Nanobody substitutions against a DUF7673 family protein

The nanobody covered a surface near the N-terminus of its target, a DUF7673 family protein from Pseudomonadaceae. There a short loop led into a helical stretch, with hydrophobic side chains lying among charged ones.

Target sequence: MTNNLNGLPKSLVEMLIYREIRPFIVLAGERALNRLVHVAQQDFGQSRIVGRFLLGLYDGDSYAFDLTELRSLDLALFQDCMSVLSLDYQPEVEVHQRLEDGQKIWAQLVKRWAPVVTH

Starting nanobody (VHH, 121 residues): QVQLQESGGGLVQPGGSLRLSCAASGFTPGPSLMSWVRQAPGEGREWVSFILMRSGATYYADSVKGRFTIARDNVKNTLYLLMDSLKSDDTAVYYCAKYVLDFGGQLEEYWGQGTQVTVSS

Predicted structure:
Amino acid sequence: MTNNLNGLPKSLVEMLIYREIRPFIVLAGERALNRLVHVAQQDFGQSRIVGRFLLGLYDGDSYAFDLTELRSLDLALFQDCMSVLSLDYQPEVEVHQRLEDGQKIWAQLVKRWAPVVTH
Amino acid sequence: QVQLQESGGGLVQPGGSLRLSCAASGFTPGPSLMSWVRQAPGEGREWVSFILMRSGATYYADSVKGRFTIARDNVKNTLYLLMDSLKSDDTAVYYCAKYVLDFGGQLEEYWGQGTQVTVSS
């Protein structure tokens, strides 16, 4: 419900306050994104979950992600996923554009982690 | 217990000056906006000025621009309104308001009790 805060729409006040913290969300999120990519490029059990999470952010239509898989992550990896989701709220650029060689990185993530399509 | 308490109001002649203060206590640090809002007799509340508490960016209603200055002291948790070139139209109860975005993303608002400013010959 948008209330008139004595001539100031509630949504405007919310947006102004959010803009104040957005740069910090971006910084923390980009750091988290780099850590998750590093994990997804490895070959241990949580690498699959992280890789599929990153594919879902890249192309959710093609790479649906089962949110309950996040329950299997170590706490630090789970928190990194939350930071990347916060970063990717109304994003200025796509996740793969936030990294040098991002297109190449995500192409490799598709090869490693994309689910097999069945008919 | 969160509180906002205004002070500094009074009676002043046209062309005079006043400085209002708003002491904020009990708030958890976080992203917020503070505002001065006034209510003249028989009228609704009208925002006067606001400041983004993290960056210090300031905004003014057209009716007060160039005459009023909003300022903050984050160490003392105090908001100020410096009012110059006061006019009879500025007569109102002046309220301090604080808007805080909580962990759930909900906007919460807090109000002081108000301080009377009267501009009269």

All structures and binding changes came from a model's prediction for each variant, and none was measured. Residues were numbered sequentially along each chain, without an antibody numbering scheme. Every substitution was in the binder, and each mutant was built on and compared with the baseline, the best design up to that point.

1. L52→N. In CDR2, L52 had rested against target L16 and E20. Note on this substitution: it greatly weakened predicted affinity. The mutant could not be placed reliably on the target, so its contacts were unknown. Polar asparagine probably could not replace leucine's hydrophobic contact with target L16 and the carbon stem of E20.

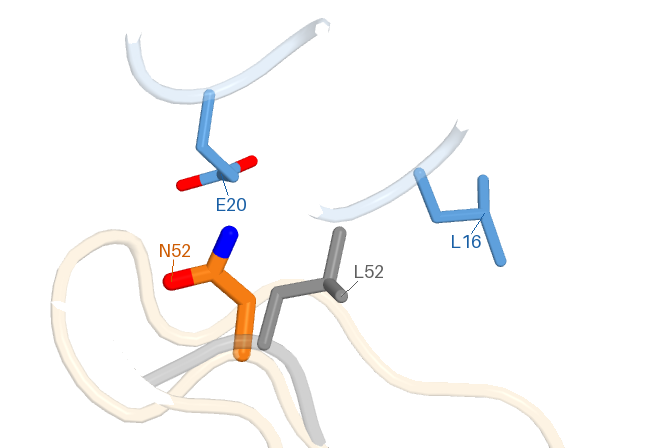
L52→N beside target L16 and E20, with the mutant overlaid on the baseline pose, the old side chain gray, the new one orange and target residues blue. Only one of the repeated predictions is pictured each time, with dashes for its possible hydrogen bonds; the text follows the consensus of the predictions, so the two can differ.

2. S55→D. In CDR2, S55 had hydrogen-bonded to target E20 through both backbone and side chain. The model said S55→D weakened the interface. No dependable pose emerged, but aspartate would have removed a hydroxyl donor and set a negative charge beside the glutamate, a plausible source of the loss.

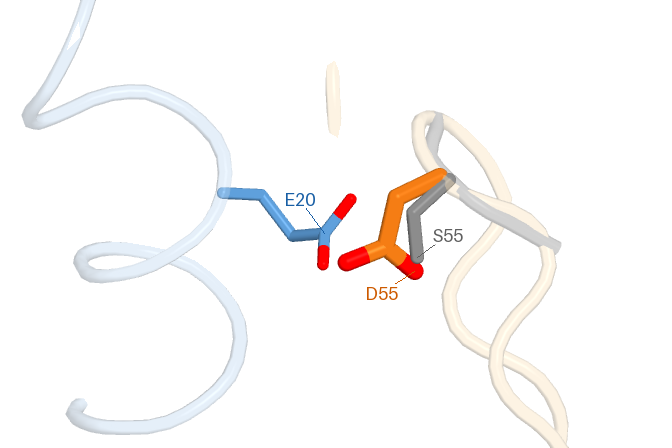
S55→D beside target E20, with the mutant overlaid on the baseline pose.

3. R54→I. In CDR2, R54 had lain against target E20 without forming a salt bridge. Predicted affinity was logged as improved, and this mutant became the baseline. I54 kept the contact and added a backbone hydrogen bond to E20, while binder Y99 lost contact with target L5. The branched side chain may have settled the loop where its backbone could reach the glutamate.

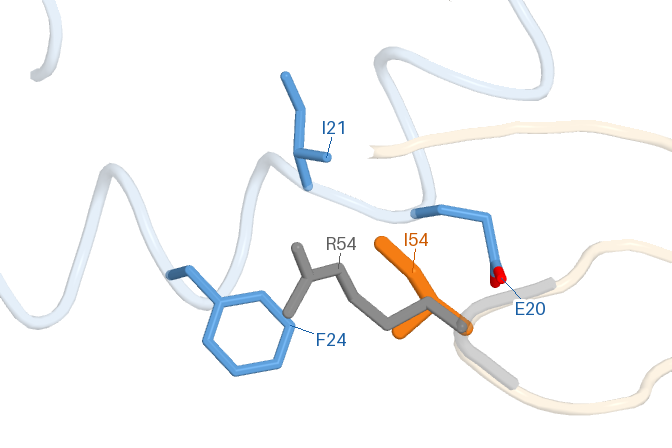
R54→I with target E20, I21 and F24.

4. P31→L. In CDR1, P31 had sat against target I17 and I21. For this mutant, expected binding was much weaker than the baseline's. The model found no trustworthy arrangement of the complex. Although leucine suited the isoleucines chemically, it may have been too large for the space.

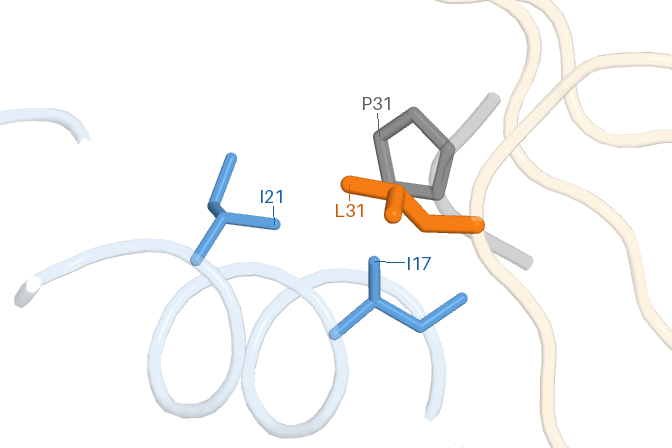
P31→L with target I17 and I21.

5. T28→V + E109→D. T28 in CDR1 had made no consistent contact with the target, and E109 in CDR3 had only grazed target K10. The pair was expected to improve binding, and both substitutions were carried forward. V28 still had no regular partner, whereas D109 formed a salt bridge with K10. The shorter acid probably positioned its charge better, though neither substitution was tested alone.

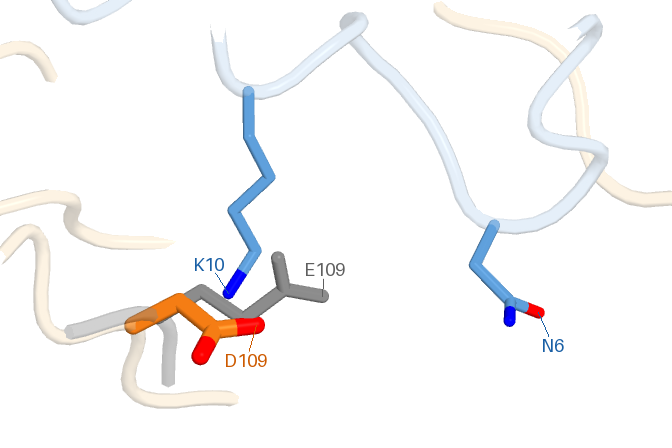
E109→D with target N6 and K10.

6. P31→M. The baseline still had the proline that lay against target I17 and I21. The prediction was that this mutant would bind far more weakly than the baseline. Its placement was too uncertain to read contacts from. Methionine's flexibility evidently did not help, which again suggested limited room for a longer side chain.

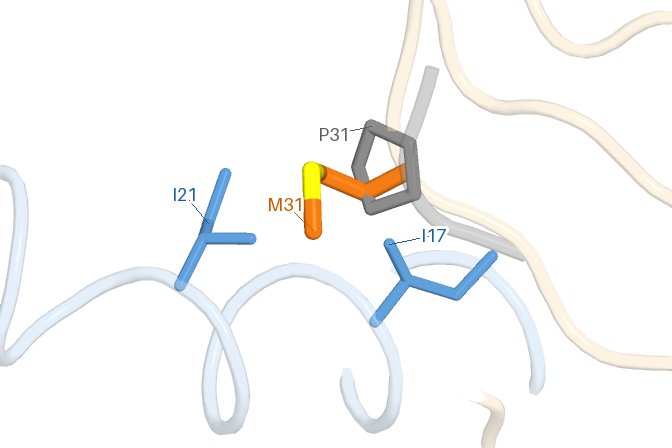
P31→M with target I17 and I21.

7. P31→M + S32→D. P31 had contacted target I17 and I21, and its CDR1 neighbour S32 had brushed I17. Note on this pair: it sharply weakened predicted affinity. Again there was no reliable pose. P31→M alone had been enough for a large loss, so the aspartate offered no evident rescue and its own effect remained unclear.

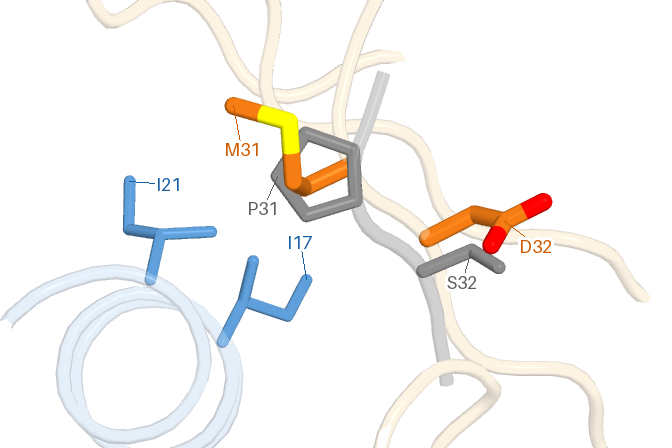
P31→M + S32→D with target I17 and I21.

8. S35→V + L52→H. S35 in CDR1 had lightly contacted target L8, and L52 had leaned on target E20. Predicted affinity was logged as much worse. V35 grazed target L5, while H52 lay against target L16 and E20 and hydrogen-bonded to the latter. Binder L33 also reached target L16, and framework V37 and W111 reached target L5. These added contacts did not explain the loss.

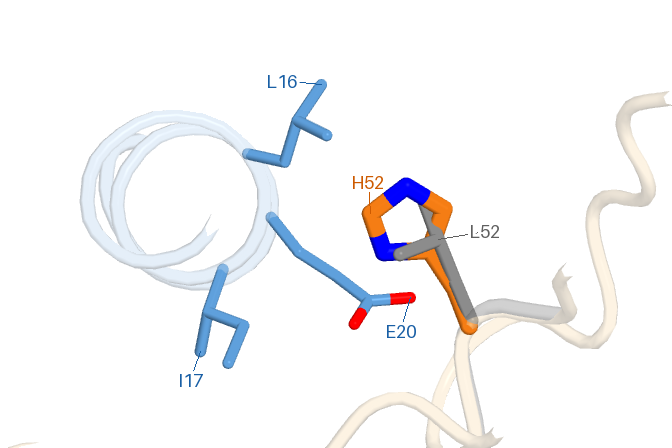
L52→H with target L16, I17 and E20, with the baseline binder overlaid on the mutant's pose.

9. L52→Y + Y99→I. L52 had contacted target E20, and Y99 in CDR3 had covered target L8 and V13. For this mutant, expected binding was far weaker than the baseline's. The model could not settle on a pose. Tyrosine may have crowded position 52, or isoleucine may have left a gap at 99, but the effects could not be separated.

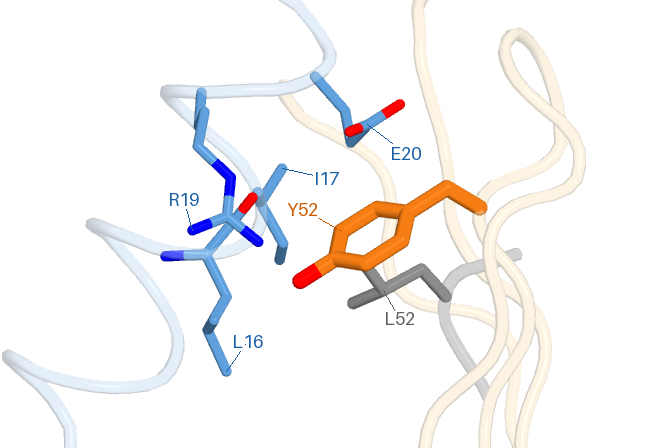
L52→Y with target L16, I17, R19 and E20.

10. F50→Y + Y59→F. In CDR2, F50 had rested on target L8 and L16, and Y59 had skimmed target R19. The pair was expected to leave binding about as it was, and the baseline was kept. Y50 held the same partners, F59 made no lasting contact, and binder L33 gained target L16. The ring at 50 apparently did the same job with or without a hydroxyl.

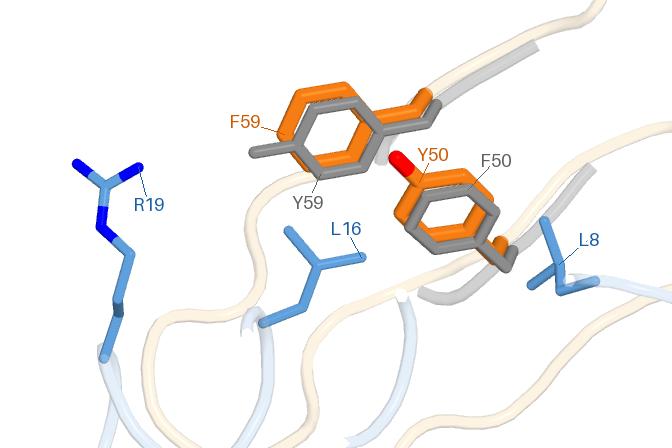
F50→Y + Y59→F with target L8, L16 and R19.

11. P31→E. Proline had spanned target I17 and I21. This substitution was expected to weaken binding. E31 retained I21 but lost I17, while binder I54 picked up target F24. A long, charged side chain was probably a poor match for the two isoleucines.

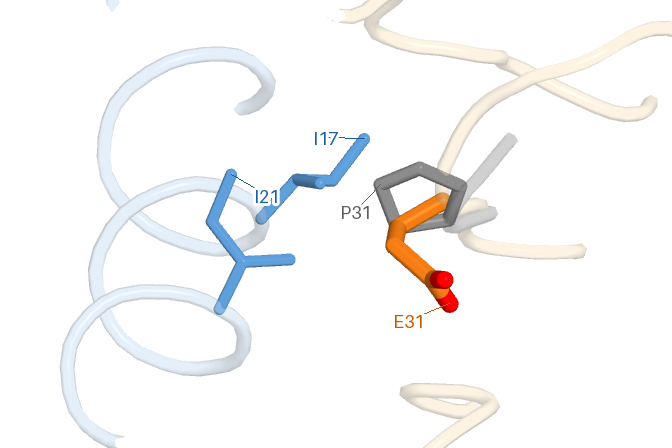
P31→E with target I17 and I21.

12. P31→G + Q106→H. P31 had sat on target I17 and I21, while Q106 in CDR3 had lacked a regular target partner. The prediction was that this mutant would bind more strongly than the baseline, which it then replaced. G31 only skimmed the isoleucines, H106 made no persistent contact, and binder L101 gained target Y18. Glycine may have freed room or let CDR1 adjust, though a contribution from histidine could not be excluded.

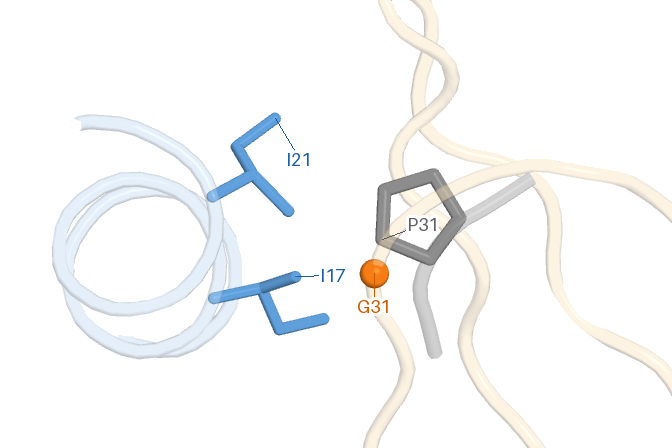
P31→G with target I17 and I21.

13. Y99→R + L107→F. In CDR3, Y99 had contacted target V13, and L107 had lain across target K10 and V13. Note on this pair: it weakened predicted affinity. The binder shifted, bringing both new residues against target E14 and I17. R99 formed a salt bridge with E14 but sat near the positive K10, and binder D109 lost its bridge to that lysine. The new ion pair probably did not repay the repulsion and lost contacts.

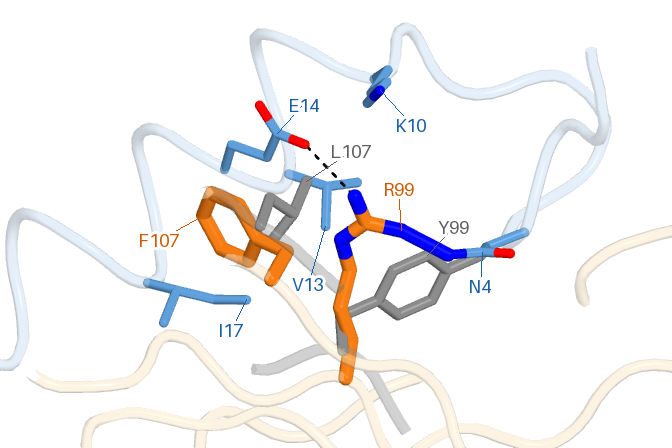
Y99→R + L107→F with target K10, V13, E14 and I17.

14. L101→G + L107→W. L101 in CDR3 had nestled among target E14, I17 and Y18, and L107 had covered target K10 and V13. The model said the pair greatly weakened the interface. G101 kept only a faint contact with I17. W107 retained leucine's partners and added contact and a hydrogen bond with E14, but binder L33 lost target I17 and the D109 salt bridge disappeared. Removing the side chain at 101 was a likely cost, though tryptophan's bulk may also have mattered.

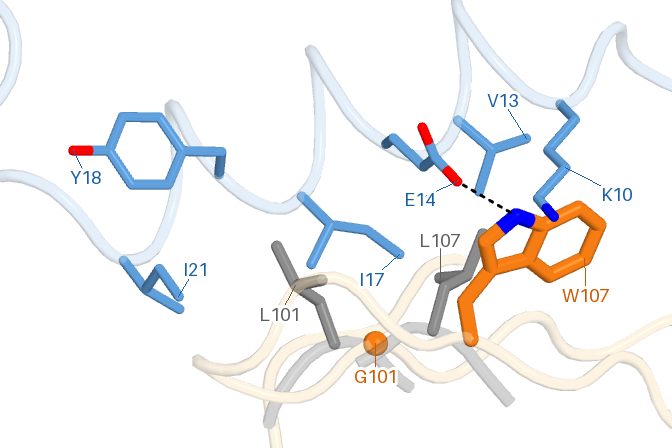
L101→G + L107→W with target K10, V13, E14, I17 and Y18.

15. L52→N + S55→R. L52 had contacted target L16 and E20, and S55 had hydrogen-bonded to E20. Predicted affinity was logged as much worse. No credible pose was obtained. Arginine could in principle have paired with the glutamate, but it did not rescue L52→N, which had already fared badly alone in the starting design.

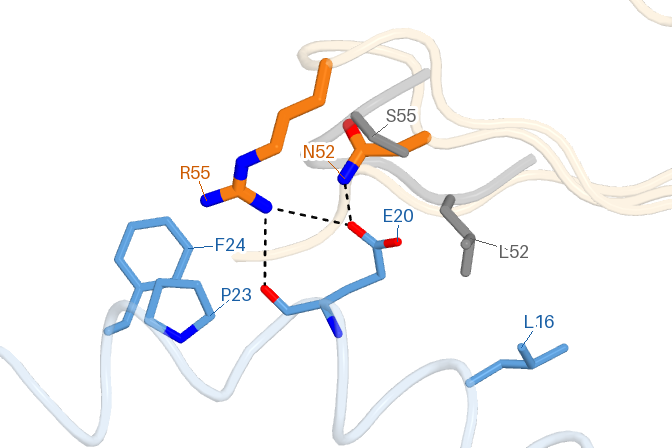
L52→N + S55→R with target L16, E20, P23 and F24.

16. I54→H + Y99→F. I54 had touched target E20 and F24, with a backbone hydrogen bond to E20, and Y99 had rested on target V13. For this mutant, expected binding was weaker than the baseline's. H54 kept the E20 interactions but lost F24, while F99 kept V13. Binder L107 gained target E14, and D109 lost its salt bridge. Either lost contact could have mattered, and neither substitution could be singled out.

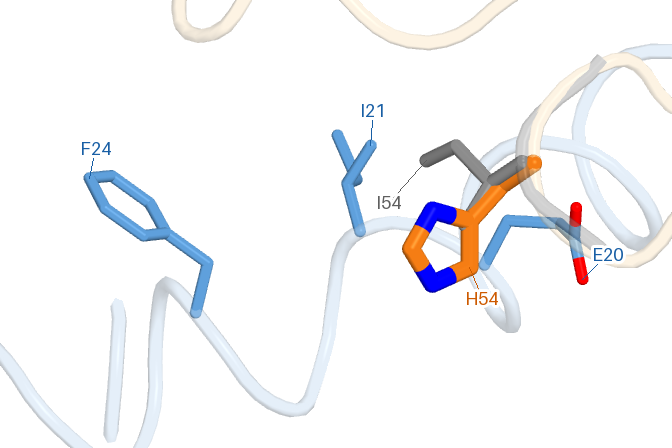
I54→H with target E20, I21 and F24.

17. L101→E. Leucine had fitted against target E14, I17 and Y18. The substitution was expected to weaken binding severely. E101 held only I17, although binder L107 gained E14. The carboxylate probably gave up hydrophobic contact and was repelled by target E14.

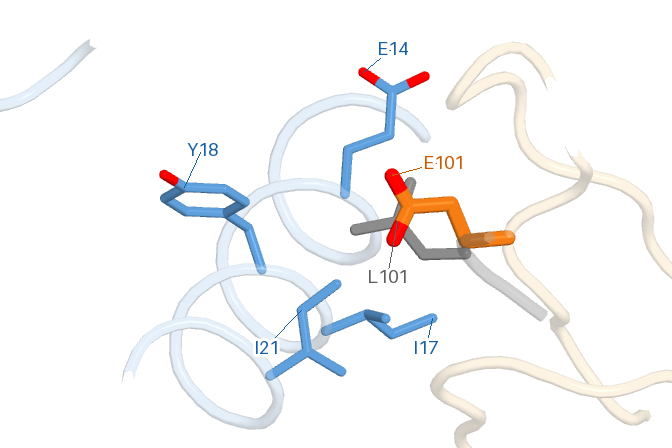
L101→E with target E14, I17, Y18 and I21.

18. G31→M + S32→F. G31 had brushed target I17 and I21, and S32 had brushed I17. The prediction was that this mutant would bind more weakly than the baseline. M31 lay against I21, while F32 only grazed I17. Binder L33 gained target L16, and Y99 contacted target L8 and hydrogen-bonded to its backbone, but L101 lost target Y18. Added bulk in CDR1 may have disturbed the seating of CDR3.

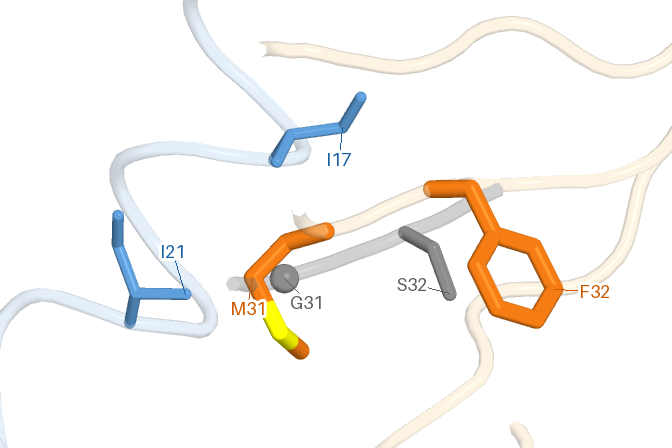
G31→M + S32→F with target I17 and I21.

The best design overall was mutant 12, which carried T28→V + P31→G + R54→I + Q106→H + E109→D. Its predicted binding was far better than the starting design's, and confidence in its modelled interface was moderate.

Final sequence: QVQLQESGGGLVQPGGSLRLSCAASGFVPGGSLMSWVRQAPGEGREWVSFILMISGATYYADSVKGRFTIARDNVKNTLYLLMDSLKSDDTAVYYCAKYVLDFGGHLEDYWGQGTQVTVSS

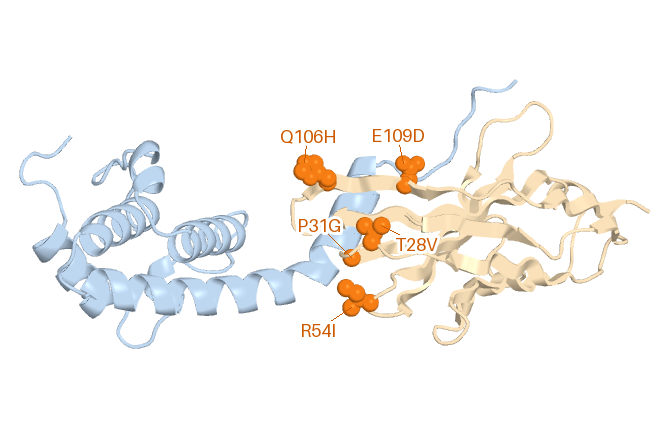
The whole final complex, with the target pale blue, the binder pale orange and side chains that differ from the start as orange spheres.

The predictions favored a binder that laid hydrophobic side chains along the target's loop and helical face. Binder W47 covered target G7 and L8, F50 covered L8 and L16, and L33 covered V13 and I17. From CDR3, Y99 and L107 met target V13, L101 met E14, I17 and Y18, and F103 met I21 and I25. Binder L33, W47 and F103 were never varied, so their roles rested on modelled contacts alone.

Polar interactions flanked this patch. Around target E20, the favored binder residues were leucine at 52, isoleucine at 54 with its backbone hydrogen bond, and a small hydrogen-bond donor, serine, at 55. Opposite target K10, the best design had a salt-bridging aspartate at 109. Binder position 31 did best with a compact residue, glycine in the best design, and position 50 appeared to accept either phenylalanine or tyrosine.

The predictions argued against longer side chains at binder position 31, acids at 55 or 101 near the target's glutamates, and replacing the leucines at 52 or 101. Substitutions at 99 and 107 also fared poorly, although they were tested only in pairs. An extra hydrogen bond or salt bridge did not by itself make a better predicted binder, particularly when existing contacts were lost with it.